The target is an M48 family metallopeptidase from Clostridium.

Target sequence: MSLQQLQSNLLFLGKDYEVVQIIYNDDKIKIFIRGKNIEIYIPKIIKKVDYKYLIWGKLKIWYREMCRDIIEEKLNNYCRILNVKYNNFRIKDQKTRWGSCSSKNNLNFNWRIIMAPEWVLDYIIVHELCHLIHFNHSKDFWNEVRKYIPNYEEAILWLKVNGYKLMSIN

Starting minibinder sequence: SIEKVLKKILDSGDEEKSKKAKEIVAKFKKKMAKTAKESAKIFGISGSESVLEDLPESRKLYEEDILDQLKELAGDDDFDDLF

Co-folded model of the target and the binder:
């Protein structure tokens, strides 16, 4: 069981990182991206037991922290570029959508979008920000998206072809 | 809370949504039980809480995810959806 997870890869910004477990002499689990690997530092004392749920719990925290930090940074940049403001944003676990914008200007993003290529993530963020200007998917809405993501149709296609794989990840 | 949204779905009379909601909660409970079993073994070996310090936060995130999924199932989100 744990050997199969030792051989698994993890997606981050569209790249497939090899998971490398590193046994070390400390008392905390740590996760880093280094080169083409996601390195998981495992305390020596626990290596002799099944620890997969502990690792997955730490990965869940790590994915959410990375997702929140990157989306917040991109929102700050794109809000300046588009000259818009949003009320609040949240990272959610939803099975039917990548993002949304409420009538009260609250933004929601599926945590799984951190696994998509960065240019697809950029499209998703700009898409939701454009709803602050145009509520419906009118011609004006898509013209607004095109100003900032000229090839946005490619991102839509990528999500159609690959999105189901991301949505299946717990 | 998970219990509140689950009760709302079960009380709705929608059998398909009720079945799906029960499956979501059952999977969550099973994962939490396996996590608890694993953490008890780790604590028994190490005698240390440091390795387990992230469990409360990870459990909270699992709970938030299940709540998000149940709210989506119930149609009880707080946003306008333009899929």
């Amino acid at each position: 069981m744990s050997l199969q997870q030792l051989q698994s890869n993890l997606l981050f910004l569209g790249k497939d990182y090899e998971v490398v477990q590193i046994i070390y002499n400390d008392d905390k689990i740590k996760i880093f991206i280094r080169g083409k690997n996601i390195e998981i530092y495992i305390p020596k004392i626990i290596k002799k037991v099944d620890y997969k749920y502990l690792i997955w719990g730490k990965l869940k925290i790590w994915y959410r922290e990375m997702c929140r930090d990157i989306i917040e940074e991109k929102l700050n940049n794109y809000c300046r570029i588009l000259n818009v403001k949003y009320n609040n944003f949240r990272i959610k676990d939803q099975k039917t959508r990548w993002g949304s914008c409420s009538s009260k200007n609250n933004l929601n993003f599926n945590w799984r979008i951190i696994m998509a290529p960065e240019w697809v993530l950029d499209y998703i963020i700009v898409h939701e920000l454009c709803h602050l200007i145009h509520f419906n998917h009118s011609k004006d809405f898509w013209n607004e998206v095109r100003k900032y993501i000229p090839n946005y149709e490619e991102a839509i296609l990528w999500l159609k072809v690959n999105g189901y794989k991301l949505m299946s990840i717990n | 809370s998970i219990e509140k949204v689950l009760k709302k779905i079960l009380d709705s009379g929608d059998e398909e949504k009720s079945k799906k909601a029960k499956e979501i909660v059952a999977k969550f409970k099973k994962k939490m039980a396996k996590t608890a079993k694993e953490s008890a073994k780790i604590f028994g070996i190490s005698g240390s809480e440091s390795v387990l310090e992230d469990l409360p936060e990870s459990r909270k995130l699992y709970e938030e995810d299940i709540l998000d999924q149940l709210k989506e199932l119930a149609g009880d989100d707080d946003f306008d959806d333009l899929f």

Every structure and binding outcome described here is computed by a model, and none has been measured.

The first round makes three mutations in the binder: T35S, V51I and F79D. In the starting design, T35 grazes the target's Y53, V51 lies against target D27 and I46 and shares a backbone hydrogen bond with D27, and F79 has no consistent partner. Following these mutations, the target is predicted to be bound far more weakly. S35 rests on Y53, and D79 gains a salt bridge to target K92 and a hydrogen bond to N108. However, I51 trades D27 for target I45, and binder K31 and K34 leave Y53. Losing the backbone bond may outweigh the new polar contacts, though no single mutation can be blamed. The starting design remains the parent, the best design so far, on which the next round is built.

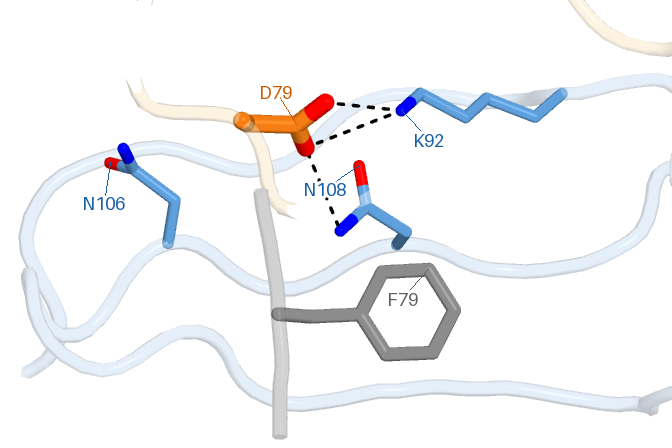
F79D near target K92, N106 and N108, with the old binder overlaid on the new pose, the old side chain gray, the new one orange and the target's residues blue. Throughout, dashed lines are the polar contacts of just the one model drawn; the text follows the consensus of the predictions, so the two can differ.

Round two tries L67F, at a position in the binder's third helix that makes no lasting contact with the target. The variant's affinity is estimated to be lower than the parent's. The phenylalanine finds no partner either, but the pose shifts: binder I42 leaves target L54, and binder K31 approaches the like-charged target K60. The larger ring may act indirectly, by altering how the helices sit.

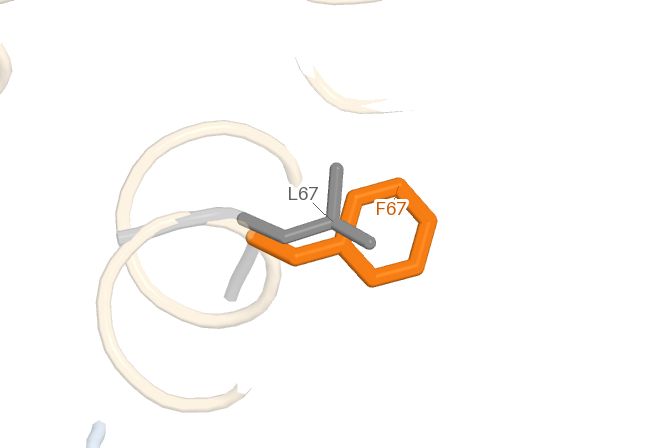
L67F, with no target residue near enough to be drawn.

Round three makes L52M, replacing a third-helix leucine that rests on the target's L54. In this variant, the modelled interaction is weakened. Methionine does not hold that contact, and binder K31 and I42 also come away from target Y53 and L54, respectively. A branched leucine probably supports this hydrophobic patch better than a slender, flexible methionine.

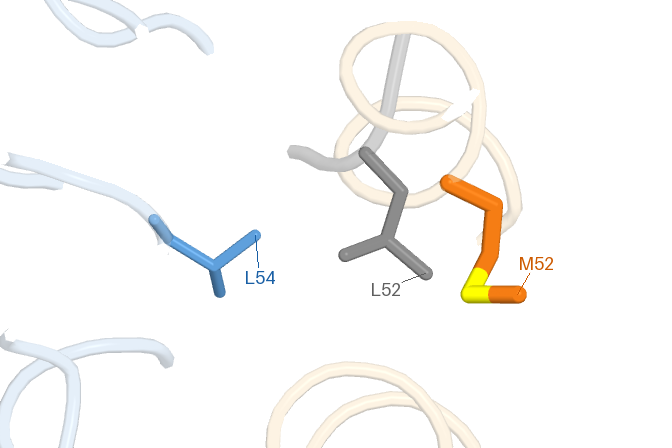
L52M beside target L54.

In round four the mutation is D68N. This third-helix aspartate sits against target K92 and D93 and hydrogen bonds to the backbone of D93. The change is expected to leave the binder far less able to bind. The model cannot place the variant reliably, so its contacts are unknown. Since the two side chains are nearly the same size, I suspect the carboxylate matters, being the stronger acceptor for a backbone NH.

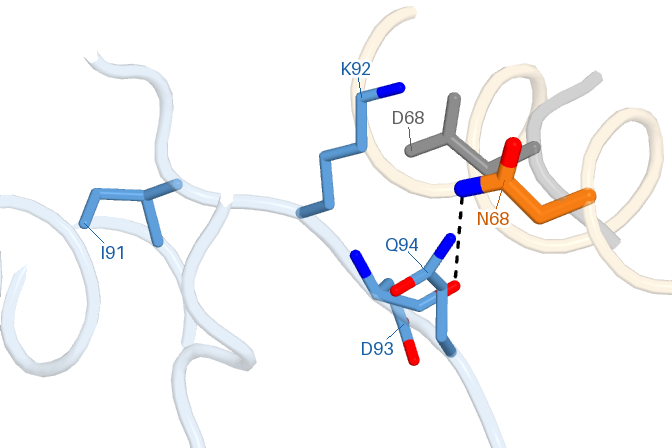
D68N with target I91, K92, D93 and Q94.

Round five combines E38D, E72A and D80Q. E38, on the binder's second helix, hydrogen bonds to the target backbone from Y51 to L54. Binder E72 does the same at target K95 and T96 and forms a salt bridge with R97, while binder D80 has no regular partner. When these are introduced into the parent, predicted binding is greatly weakened. Again no trustworthy pose emerges. Shortening one backbone-binding glutamate and removing the other could loosen two anchors at once, but their effects cannot be separated.

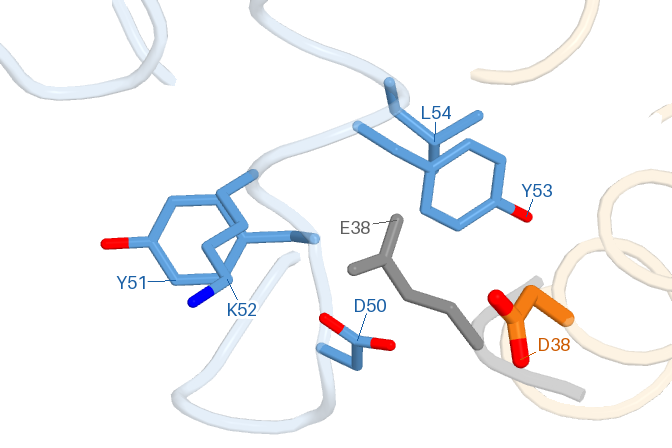
E38D beside the target stretch from D50 to L54.

Round six tests S46N, where a second-helix serine touches the target's I45. With this mutation on the binder, computed affinity falls relative to the parent. Asparagine touches the same residue, and the only other difference is that binder K31 nears target K60. The contacts offer no clear explanation.

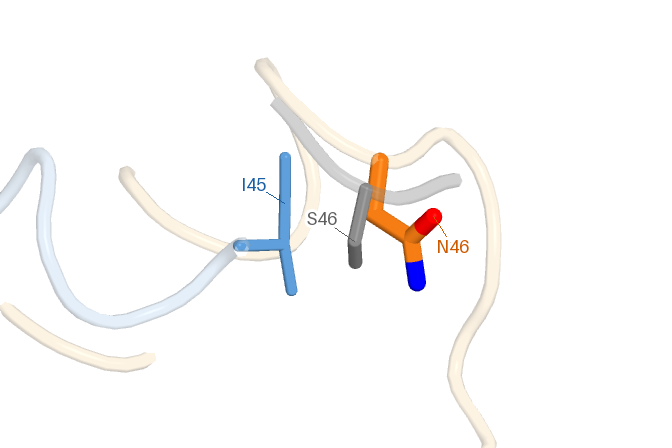
S46N next to target I45.

Round seven introduces S58V in the third helix, where the serine lies against target G57 and I61. Following this mutation, the target is predicted to be bound better than by the parent. Valine stays on G57, though no longer on I61. Binder T35 settles onto target L54 and binder E57 pairs with target K58, while binder I42 loses L54 and binder E53 loses its salt bridge to target K28. Glycine leaves a shallow hollow on a helix, which a small hydrophobic side chain plausibly covers better than a hydroxyl. S58V is carried forward.

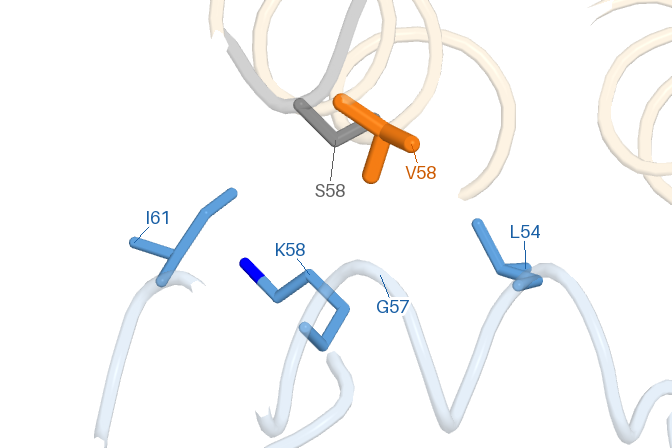
S58V among target L54, G57, K58 and I61.

Round eight adds F28Y, S39A, D65M and K71S. Binder F28 and K71 have no stable contacts, and S39 just brushes target L54. Binder D65 forms salt bridges with target K60 and R64 but also presses against the acidic D93. This variant's affinity is estimated to be higher than the parent's. M65 stays against D93, Y28 hydrogen bonds to target N170, and binder Y62 engages K60. Relief of repulsion at D93 may be worth more than the lost salt bridges, although nothing isolates that effect. All four mutations pass into the new parent.

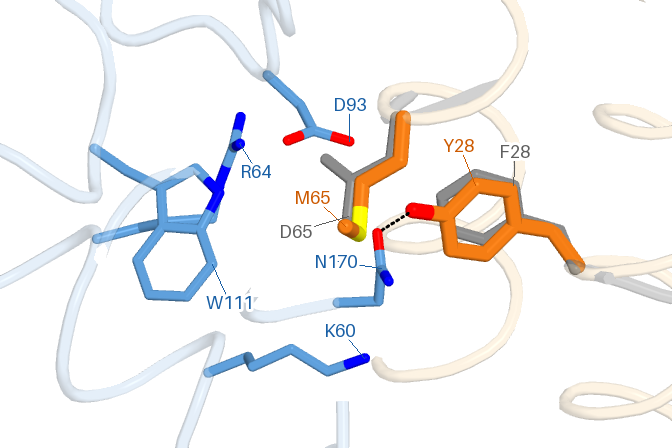
D65M and F28Y with target K60, R64, D93, W111 and N170.

Round nine brings I45L, L67F and Q69N. The binder's I45 touches the target's I45, binder L67 has no partner, and Q69 hydrogen bonds to target D93 while lying against K95. In this variant, the modelled interaction is preserved at about the parent's level. L45 keeps its contact, F67 makes none, and N69 bonds to both the side chain and the backbone of D93. L67F was unfavorable alone in an earlier parent, so something may be offsetting it here. The parent is retained.

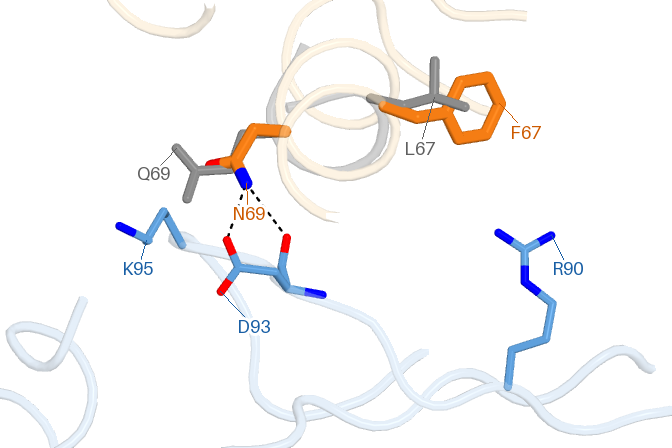
Q69N and L67F with target R90, D93 and K95.

Round ten makes T35Q, at a threonine that now rests on target L54. The mutation is expected to leave the binder less able to bind. Glutamine only skims L54, the pose moves, and hydrogen bonds from binder Y28, S50 and Y62 are lost. A long polar side chain seems a poor fit where the compact threonine met a leucine.

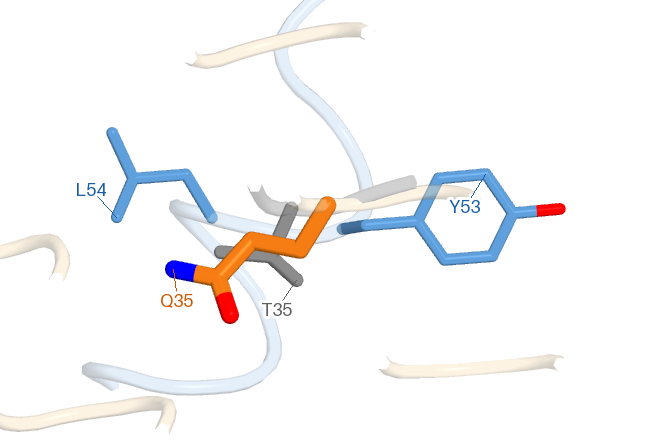
T35Q beside target Y53 and L54.

Round eleven tries S50D. This serine, early in the third helix, touches target D27 and hydrogen bonds to its backbone. When aspartate is introduced, predicted binding is weakened. The hydrogen bond disappears and the new carboxylate sits near that of D27, so the likely cost is an attraction exchanged for a repulsion.

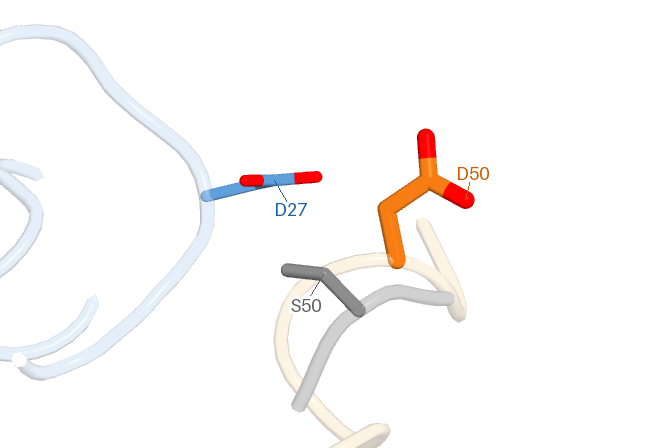
S50D next to target D27.

Round twelve makes E38K. The parent's glutamate hydrogen bonds to the backbone of target K52, Y53 and L54, while lying close to the acidic D50. With lysine on the binder here, computed affinity drops far below the parent's. K38 touches D50 and bonds to its backbone, but the original hydrogen bonds are gone. Target K52 to L54 begin a helix, where free NH groups welcome a carboxylate. Lysine cannot provide that cap, which appears to matter much more than complementing the charge of D50.

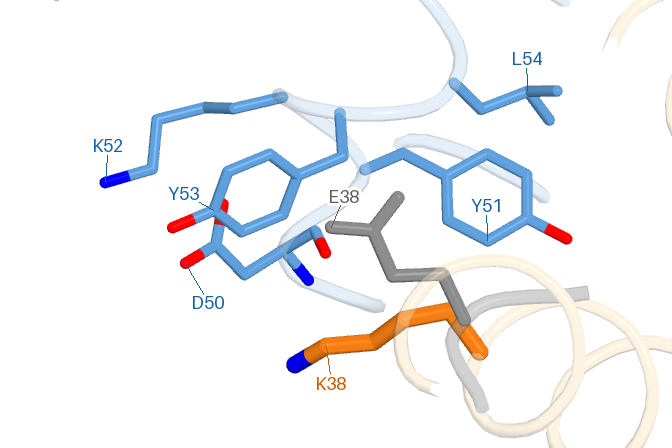
E38K with target D50, Y51, K52, Y53 and L54.

Round thirteen combines K31W, I42M, E57V and M65S. In the parent, K31 is near target K60, I42 nestles against target I46 and V49, E57 pairs with target K58, and M65 touches target D93. Following these mutations, the target is predicted to be bound less well. In a shifted pose, W31 meets target Y53, V57 meets target I61 and S65 hydrogen bonds to D93, but M42 only grazes target V49 and Y51. Looser packing at position 42 and the missing K58 salt bridge are both plausible causes.

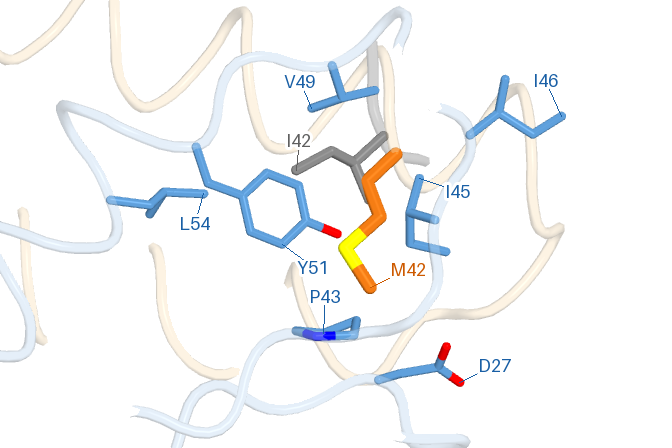
I42M among target residues including I45, I46, V49, Y51 and L54.

Round fourteen introduces P56A, E63L and Q69N, all in the third helix. Neither P56 nor E63 holds a target contact, whereas Q69 touches target D93 and K95. The variant's affinity is estimated to be higher than the parent's. N69 again adds a bond to the D93 backbone, and binder D54 gains a salt bridge to target K28, while A56 and L63 stay out of contact. Replacing proline may steady the helix. Q69N also appeared in round nine without a net gain, so it cannot simply take the credit. All three mutations are carried forward.

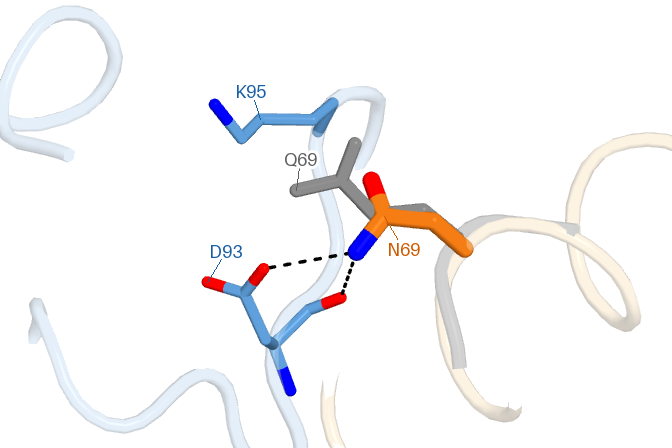
Q69N beside target D93 and K95.

Round fifteen tests E57L, L61K and D81E. Binder E57 pairs with target K58, L61 is seated among target G57, K60, I61 and R64, and D81 touches target H127 near E128. In this variant, the modelled interaction is weakened. L57 scarcely reaches I61, K61 keeps only I61 and R64, and E81 disengages. A lost salt bridge and a new positive charge beside R64 could each contribute.

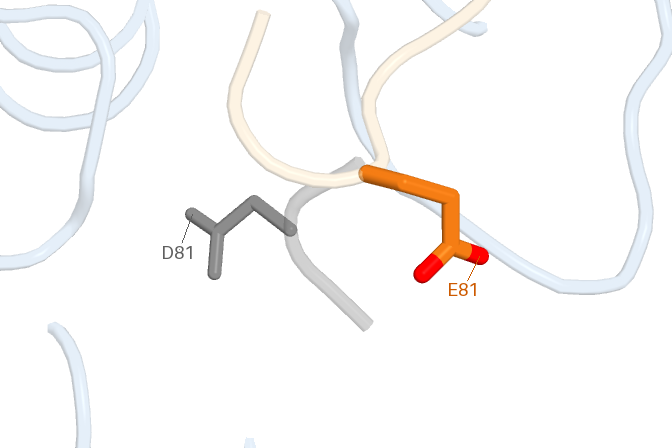
D81E, with the old binder overlaid on the new pose and no target residue near enough to be drawn.

Round sixteen makes L55K, E57Q and M65F. Binder L55 has no persistent contact at this stage, E57 has its salt bridge to target K58, and M65 lies against target D93 and W111. These changes are expected to leave the binder about as able to bind as before. K55 brushes target L54, Q57 hydrogen bonds to K58, and F65 covers the same residues as methionine. The substitutes at 57 and 65 seem to do much the same jobs, and the parent stays.

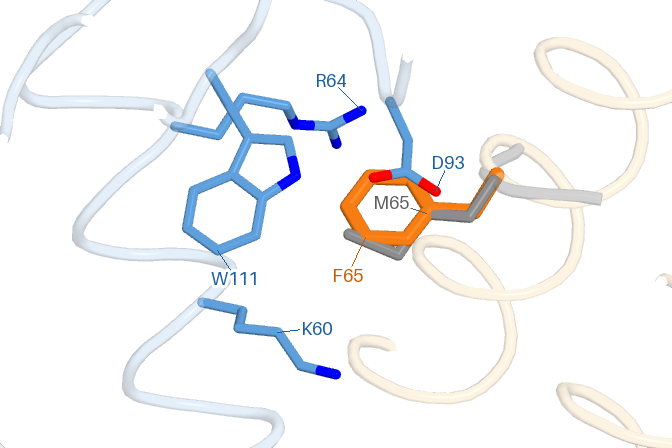
M65F among target K60, R64, D93 and W111.

Round seventeen tries L61M alone, at the leucine seated among target G57, K60, I61 and R64. When it is introduced into the parent, predicted binding is essentially unchanged. Methionine reaches the same residues, suggesting that this site accepts either aliphatic side chain, unlike position 52. The parent keeps its leucine.

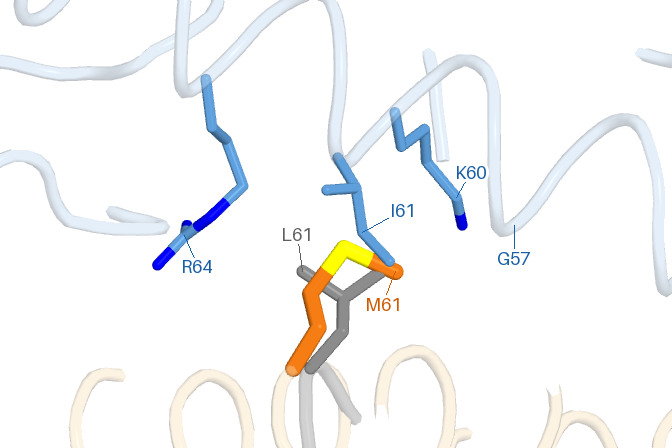
L61M with target G57, K60, I61 and R64.

Round eighteen combines E38D, S46D and L61Y. Binder E38 caps the target helix at K52 to L54, S46 touches target I45, and L61 occupies its site beside target G57. With these mutations on the binder, computed affinity decreases. D38 keeps the capping bonds, but D46 hardly reaches I45 and Y61 loses G57. Aspartate can apparently still form the cap, so the cost may lie in poorer packing at any of the three sites.

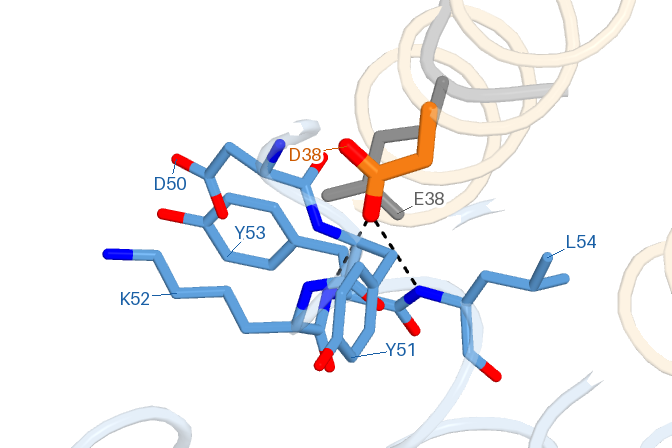
E38D against target D50, Y51, K52, Y53 and L54.

The best design overall comes from round fourteen and is predicted to bind far better than the start. It carries F28Y, S39A, P56A, S58V, E63L, D65M, Q69N and K71S.

Final sequence: SIEKVLKKILDSGDEEKSKKAKEIVAKYKKKMAKTAKEAAKIFGISGSESVLEDLAEVRKLYLEMILDNLSELAGDDDFDDLF

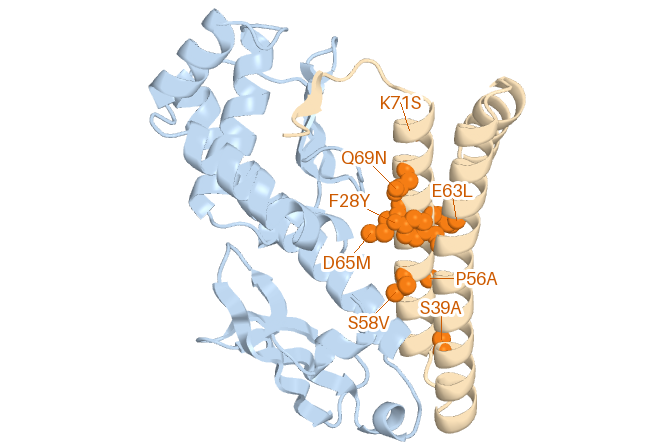
The whole final complex, with the target pale blue, the binder pale orange and the side chains that differ from the start as orange spheres.

What the predictions favor most is binder carboxylates placed against the target's backbone: E38 at the start of the K52 to L54 helix, D68 at D93, and probably E72 at K95 and T96, although that one was never changed alone. Between these anchors they favor aliphatic side chains on the binder, with valine at 58 over target G57, leucine or methionine at 61, and leucine at 52. Small polar residues suit the close approaches, with threonine at 35 and serine at 46 and 50.

Less certainly, because the evidence comes from combined mutations, the predictions favor a binder with isoleucine at 42, a polar partner for target K58 at 57, methionine or phenylalanine at 65, asparagine at 69, and no proline at 56. They argue against reversing the charge at 38, neutralizing it at 68, placing an acid beside target D27, or lengthening the side chains at 35 and 46.